A minibinder for a molluscan CTCK domain-containing protein

The binder covers a surface built mostly of strands on the target, a CTCK domain-containing protein from Mollusca. Aromatic and aliphatic side chains lie there beside arginines and a lysine. Every structure and binding effect described here is predicted by computer, not measured.

Target: MVYRQMENGLIFVWTMFYIGFVTVETVKRENRCMRHYFVTTIKHPSKECDSKNVLMSRCEGHCRKSKTEPEISFSPVLYTPFRYTCQCCRQSLSIMKAVRLQCKDDNFVYATYRYILRCGCHHCHNKW

Starting binder, 75 residues: SYYRQIRNRLEPGRWYTEDEFGQVVVEALEETEPPEVILRVIRALQREIYRVPRRDGRYSSRDLAALAYEVLRNQ

Computed backbone of the complex, before any changes:
Amino acid sequence: MVYRQMENGLIFVWTMFYIGFVTVETVKRENRCMRHYFVTTIKHPSKECDSKNVLMSRCEGHCRKSKTEPEISFSPVLYTPFRYTCQCCRQSLSIMKAVRLQCKDDNFVYATYRYILRCGCHHCHNKW
Amino acid sequence: SYYRQIRNRLEPGRWYTEDEFGQVVVEALEETEPPEVILRVIRALQREIYRVPRRDGRYSSRDLAALAYEVLRNQ
């Protein structure tokens, strides 16, 4: 029971609703599977080349909880007694990118990497 | 201005996901700005995008242009 002045209570309820909505949406955005940008430095591990800062992206966040459930069989053999549901935050779309690092003696090297364009929740146990 | 560069890459009448809009920002700025600046611009926009009306997970080009104007007008 809340008897905290009905007039101020209505304003308070609306304020708490907006605060709660923003908080829930902010937590979902920060915790859910999303694409996140970051800057990293690419440096060749052994050659004397210039390093280069590049903008990259990663998939990070929560998906649905994993679960294990019994399988039901209508045969005497039960090869898979359990089924597993697991989702992981993974790329659903990426492109190849390359950067050139200037090296000594007018040489250069290329570094290649996948640039993630879209993230999503997908089955964890995959072909890679 | 960053606003104009972003606005010029938004297609009129098109609706964008947040990921698609982020890619528009990257493509608008990557030829002229260092990655650290691009990241700062993206984060500034992502901090405020919750204010933009969303339908089916998408934002209108007009509303995204307005967001860019308000967030980046001093840059």

Mutations are always in the binder, and each mutant is built on and compared with the working design, the best so far.

1. Do V26A, I49V and Y59F send predicted binding up, down or neither? Down. V26, on binder helix 2, rests against target L55, which the shorter alanine hardly reaches. Position 49 loses a faint touch on target R29, and loop position 59 has no lasting contact. Lost hydrophobic packing may outweigh the new hydrogen bonds from binder Q23 to target R35 and Y37.

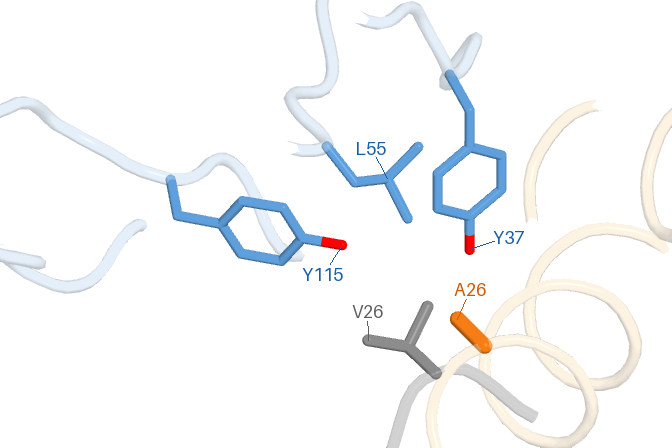
V26A beside target Y37, L55 and Y115, with the old side chain gray, the new one orange and target residues blue. Here and below, any dashes link polar atoms that lie close in one sampled model; the text goes by what most predictions agree on, which may be fewer bonds.

2. Do E18F, E20A, V26G and E36V compromise recognition of the target? Yes, severely in the prediction, which yields no reliable complex. The mutations remove the side chains behind E18's salt bridge to target R29, V26's contact with L55 and E36's hydrogen bond to N53. E20 has no steady partner. Glycine may also destabilize helix 2.

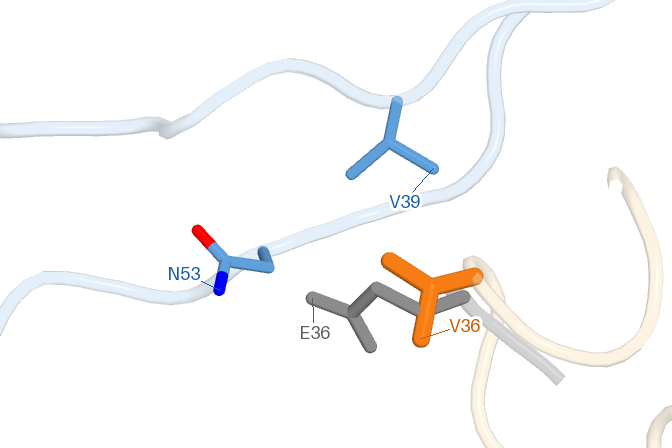
E36V with target V39 and N53.

3. What would you expect from P35S, L39F, I42F and Q46Y? Expect weaker binding, with the binder's placement uncertain. All lie on helix 3. In the working design, P35 nestles against target V39, N53, V54 and L55, and L39 against Y37, F38, V39 and L55. I42 leans on target Y37, which Q46 grazes. The new aromatic rings may crowd this face.

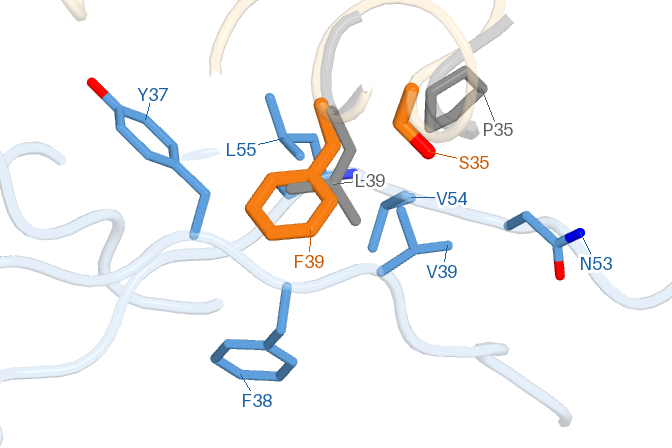
L39F and P35S laid onto the earlier pose, with target Y37, F38, V39, N53, V54 and L55.

4. Is the mutant with I42L, Y50H, D56N and A68L a tighter or a looser binder? Tighter, as modelled. L42 keeps isoleucine's contact with target Y37 and adds L55, perhaps because leucine branches farther from the backbone. Position 50 trades a light touch on target E25 for one on R29, while 56 and 68 make no steady contact. L42 is a plausible cause, though not isolated. All four mutations enter the working design.

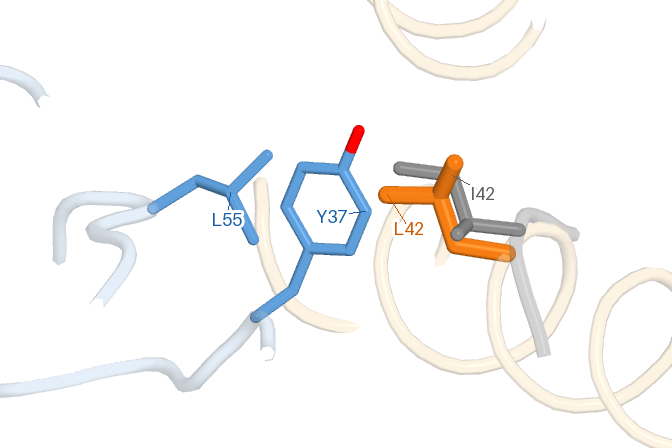
I42L with target Y37 and L55.

5. Are D19Q, V26I and R54K expected to enhance or reduce affinity? To reduce it greatly, leaving no dependable binding arrangement. D19, on helix 2, holds target R35 through a salt bridge and a backbone hydrogen bond, and neutral glutamine cannot form the bridge. Isoleucine adds bulk by target L55, while loop residue 54, previously near target R32, stays positive.

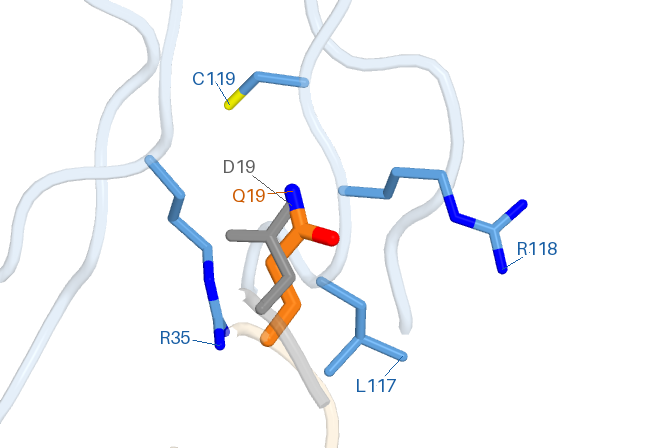
D19Q with target R35, L117, R118 and C119.

6. Suppose E18W, D19I and I49V were introduced: what would happen? Predicted binding would fall steeply, with no settled docking. In the working design, E18 now pairs with target R32 and D19 with R35, while I49 has no steady partner. Hydrophobic replacements probably serve these arginines poorly.

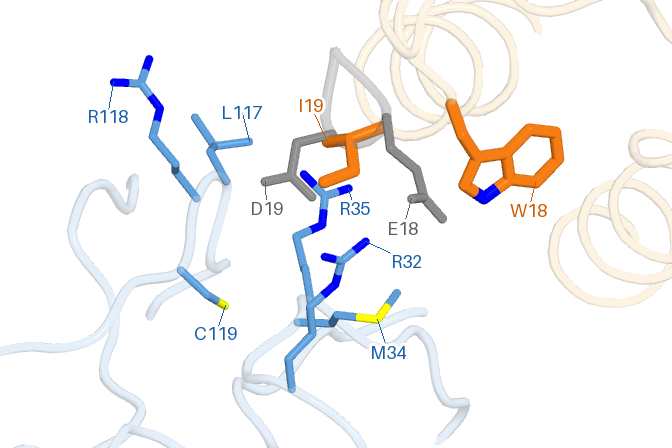
D19I and E18W with target R32, M34, R35, L117 and R118.

7. Up, down or flat: where do L39W, L42P and I49L take predicted binding? Far down, and the complex is uncertain. Tryptophan may be too large for L39's place by target Y37, F38, V39 and L55. Proline removes the leucine touching Y37 and L55 and probably disrupts helix 3. Position 49 has no stable contact to lose.

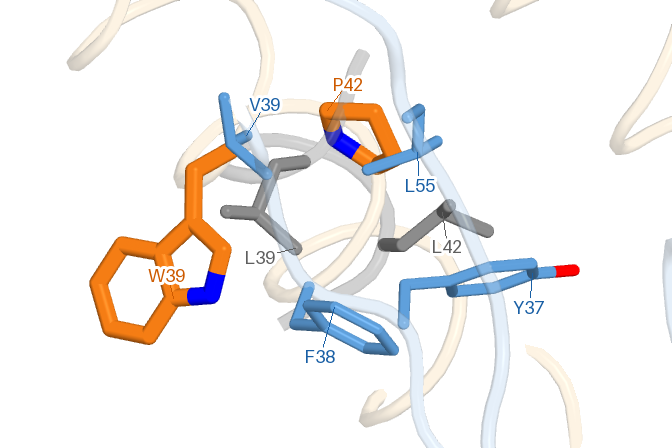
L39W and L42P with target Y37, F38, V39 and L55.

8. Is recognition compromised by E18M, D19E, L39F and I49Y? Yes, it is predicted to suffer badly, with no trustworthy placement. Methionine gives up the charge facing target R32, glutamate lengthens the acid facing R35, and phenylalanine enlarges the hydrophobic center of the interface. Position 49 lies outside it. Keeping a negative charge at 19 does not rescue this combination.

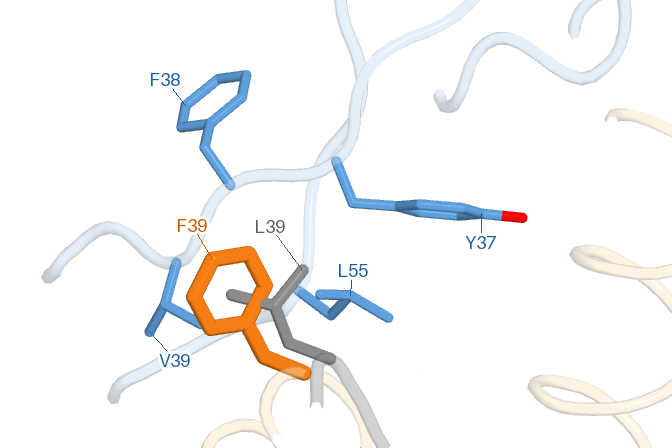
L39F with target Y37, F38, V39 and L55.

9. What should you expect with D19F, E30D, L39H and R54K? Expect much weaker binding and an unresolved complex. Phenylalanine cannot form a salt bridge with target R35, and histidine brings a polar ring to L39's hydrophobic site. Either could be costly. E30D shortens a helix 2 residue that only brushes target K97, and R54K keeps the like charge that sits near R32.

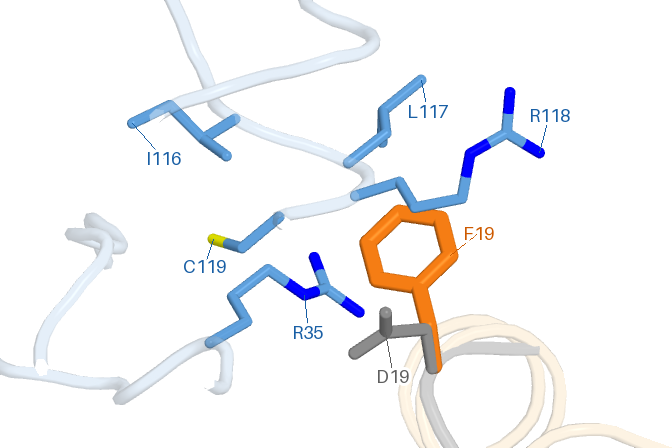
D19F laid onto the earlier pose, with target R35, I116, L117 and R118.

10. Do E30Y, R43L and I49L make a tighter or a looser binder? Far looser in the prediction, without a credible docking. E30 only skims target K97, R43 on helix 3 skims Y37, and I49 has no lasting contact. These sparse contacts do not explain so large a loss.

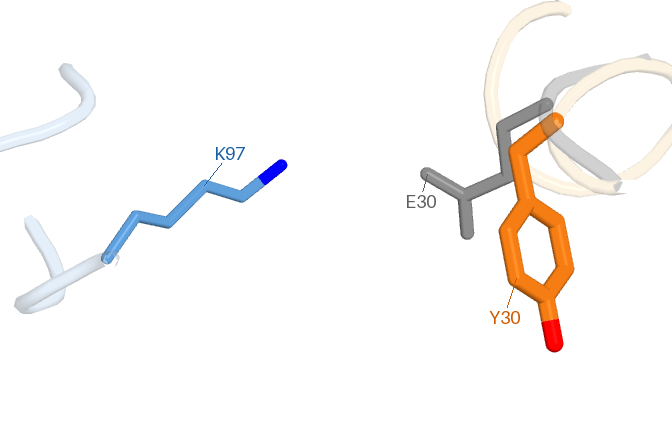
E30Y laid onto the earlier pose, with target K97.

11. Should Q23M, E36F, I38L and L39F enhance affinity or reduce it? They are expected to reduce it sharply, and the binder finds no definite position. Q23 lightly touches target R35, Y37, Y115 and L117, and I38 grazes L55. Phenylalanine at 36 forfeits the hydrogen bond to target N53, and rings at both 36 and 39 may crowd target V39.

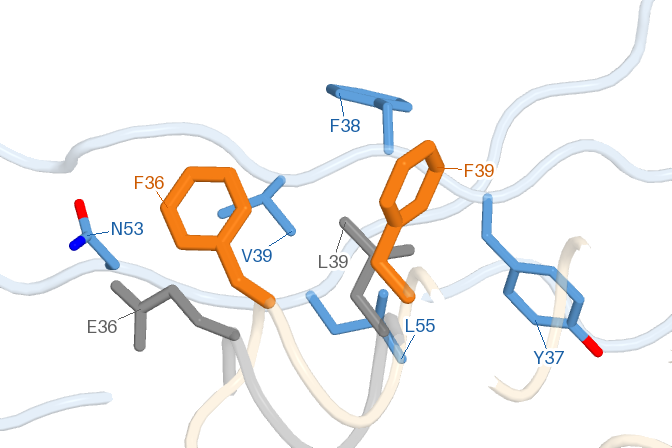
L39F and E36F with target Y37, F38, V39, N53 and L55.

12. Suppose the binder carried E18D, P35I, L39V and Q46M: how would it fare? Much worse, by prediction, with its placement in doubt. Aspartate may fall short of target R32, and valine may underfill L39's site. Isoleucine replaces the compact proline lying against target V39 and L55, while Q46 only brushes M34, R35 and Y37. Fit seems to matter as well as charge and hydrophobicity.

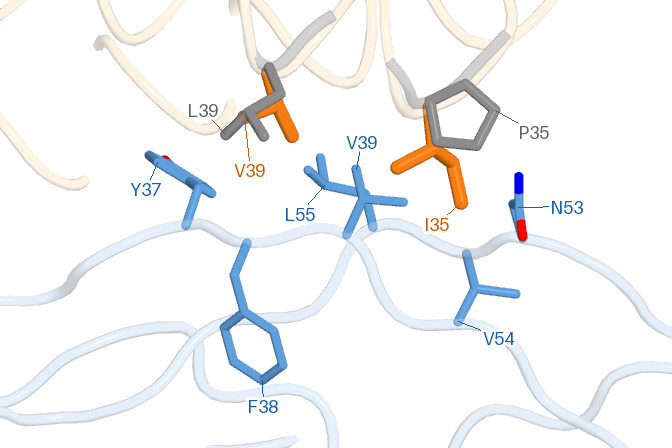
L39V and P35I laid onto the earlier pose, with target Y37, F38, V39, N53, V54 and L55.

13. Does predicted binding go up, go down or stay flat with P35T, I49W and H50D? It goes far down, and no convincing complex forms. Of the replaced residues, only P35 has substantial contacts, since I49 has none that last and H50 just grazes target R29. Proline's ring may both fit the target and suit the start of helix 3 better than threonine does.

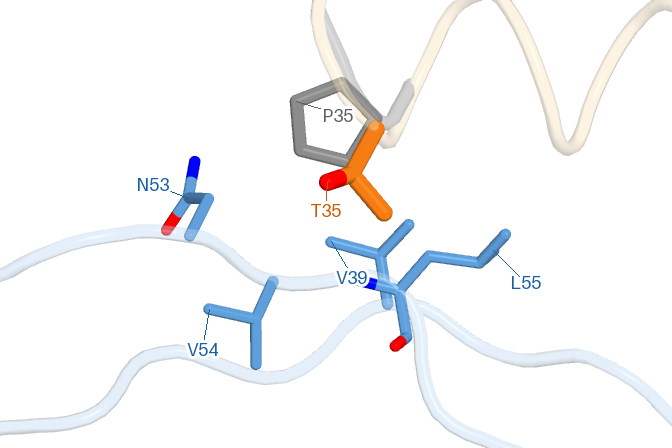
P35T laid onto the earlier pose, with target V39, N53, V54 and L55.

14. Do G22L, Q23D and N74D compromise recognition? No, predicted recognition improves greatly. On helix 2, G22 scarcely meets target R35 and Y37, whereas leucine settles against the Y37 ring. D23 replaces glutamine's glancing contacts with salt bridges to target R35 and R118. Loop position 74 has no steady contact before or after. Added packing and charge pairing probably contribute, though neither is tested alone. All three mutations join the working design.

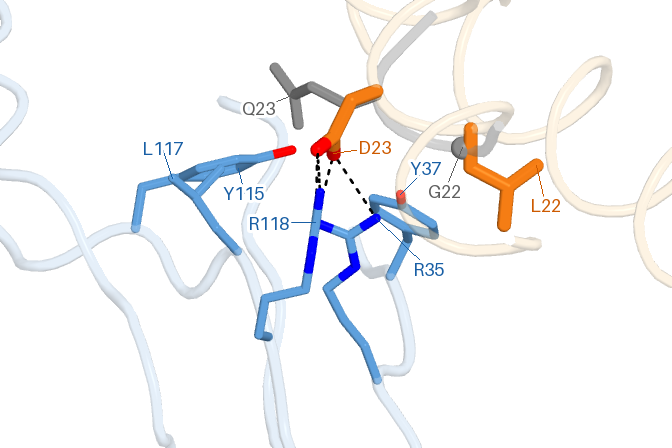
Q23D and G22L with target R35, Y37, Y115, L117 and R118.

15. What would you expect of D19N, L22I, I38M and L39F? Expect far weaker binding, with no reliable arrangement. Asparagine resembles aspartate but lacks its charge for target R35. Isoleucine reshapes the contact with target Y37, methionine replaces a residue that hardly reaches L55, and phenylalanine may again be too bulky at 39.

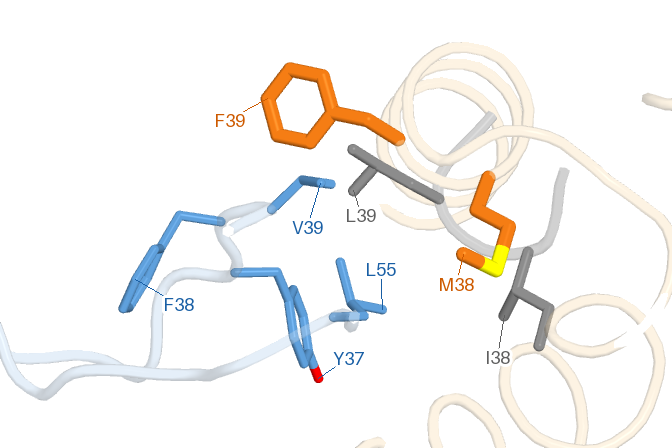
L39F and I38M with target Y37, F38, V39 and L55.

16. Is the mutant with E18L, D19G and E36L tighter or looser? Looser, as computed, though it still docks. L18 loses the salt bridge to target R32. G19 keeps the backbone hydrogen bond to R35 but loses its salt bridge and its contact with R118. L36 still touches target V39 but drops the bond to N53. Binder D23 also releases R118, and L42 leaves L55. The lost polar contacts appear helpful, yet dispensable for docking here.

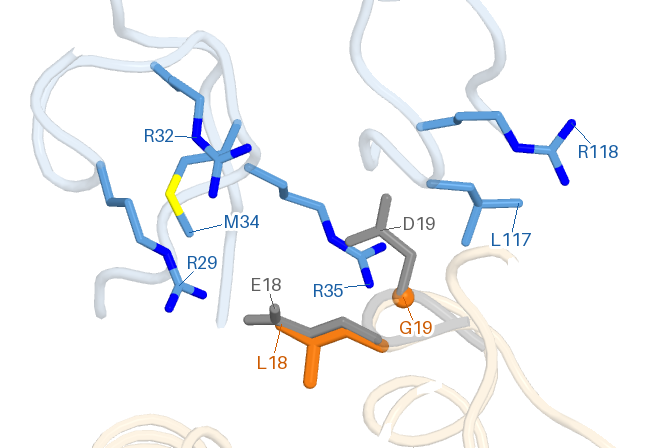
D19G and E18L with target R29, R32, M34, R35, L117 and R118.

The best design is mutant 14, which carries G22L, Q23D, I42L, Y50H, D56N, A68L and N74D. It has a confidently modelled interface and is predicted to bind far better than the starting binder.

Final binder: SYYRQIRNRLEPGRWYTEDEFLDVVVEALEETEPPEVILRVLRALQREIHRVPRRNGRYSSRDLAALLYEVLRDQ

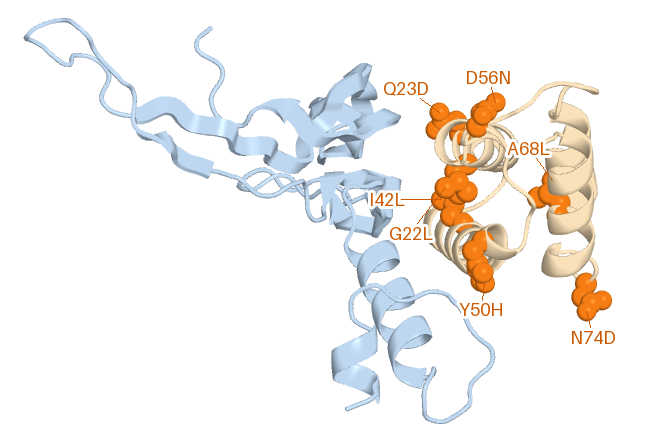
The final complex, with the target pale blue, the binder pale orange and side chains that differ from the start as orange spheres.

What does this target want from a binder? The predictions favor closely fitted, nonaromatic hydrophobic side chains over target Y37, F38, V39 and L55: leucines at binder positions 22, 39 and 42, valine at 26 and proline at 35. Around these they favor acids, with D19 and D23 facing target R35 and R118, E18 facing R32, E30 near K97 and E36 hydrogen bonding to N53.

The predictions disfavor stripping those acids, resizing V26, putting proline at 42, and replacing P35 or L39, whether the substitute at 39 is larger, smaller or more polar. Because every mutant combines several mutations, these preferences for individual positions remain inferences.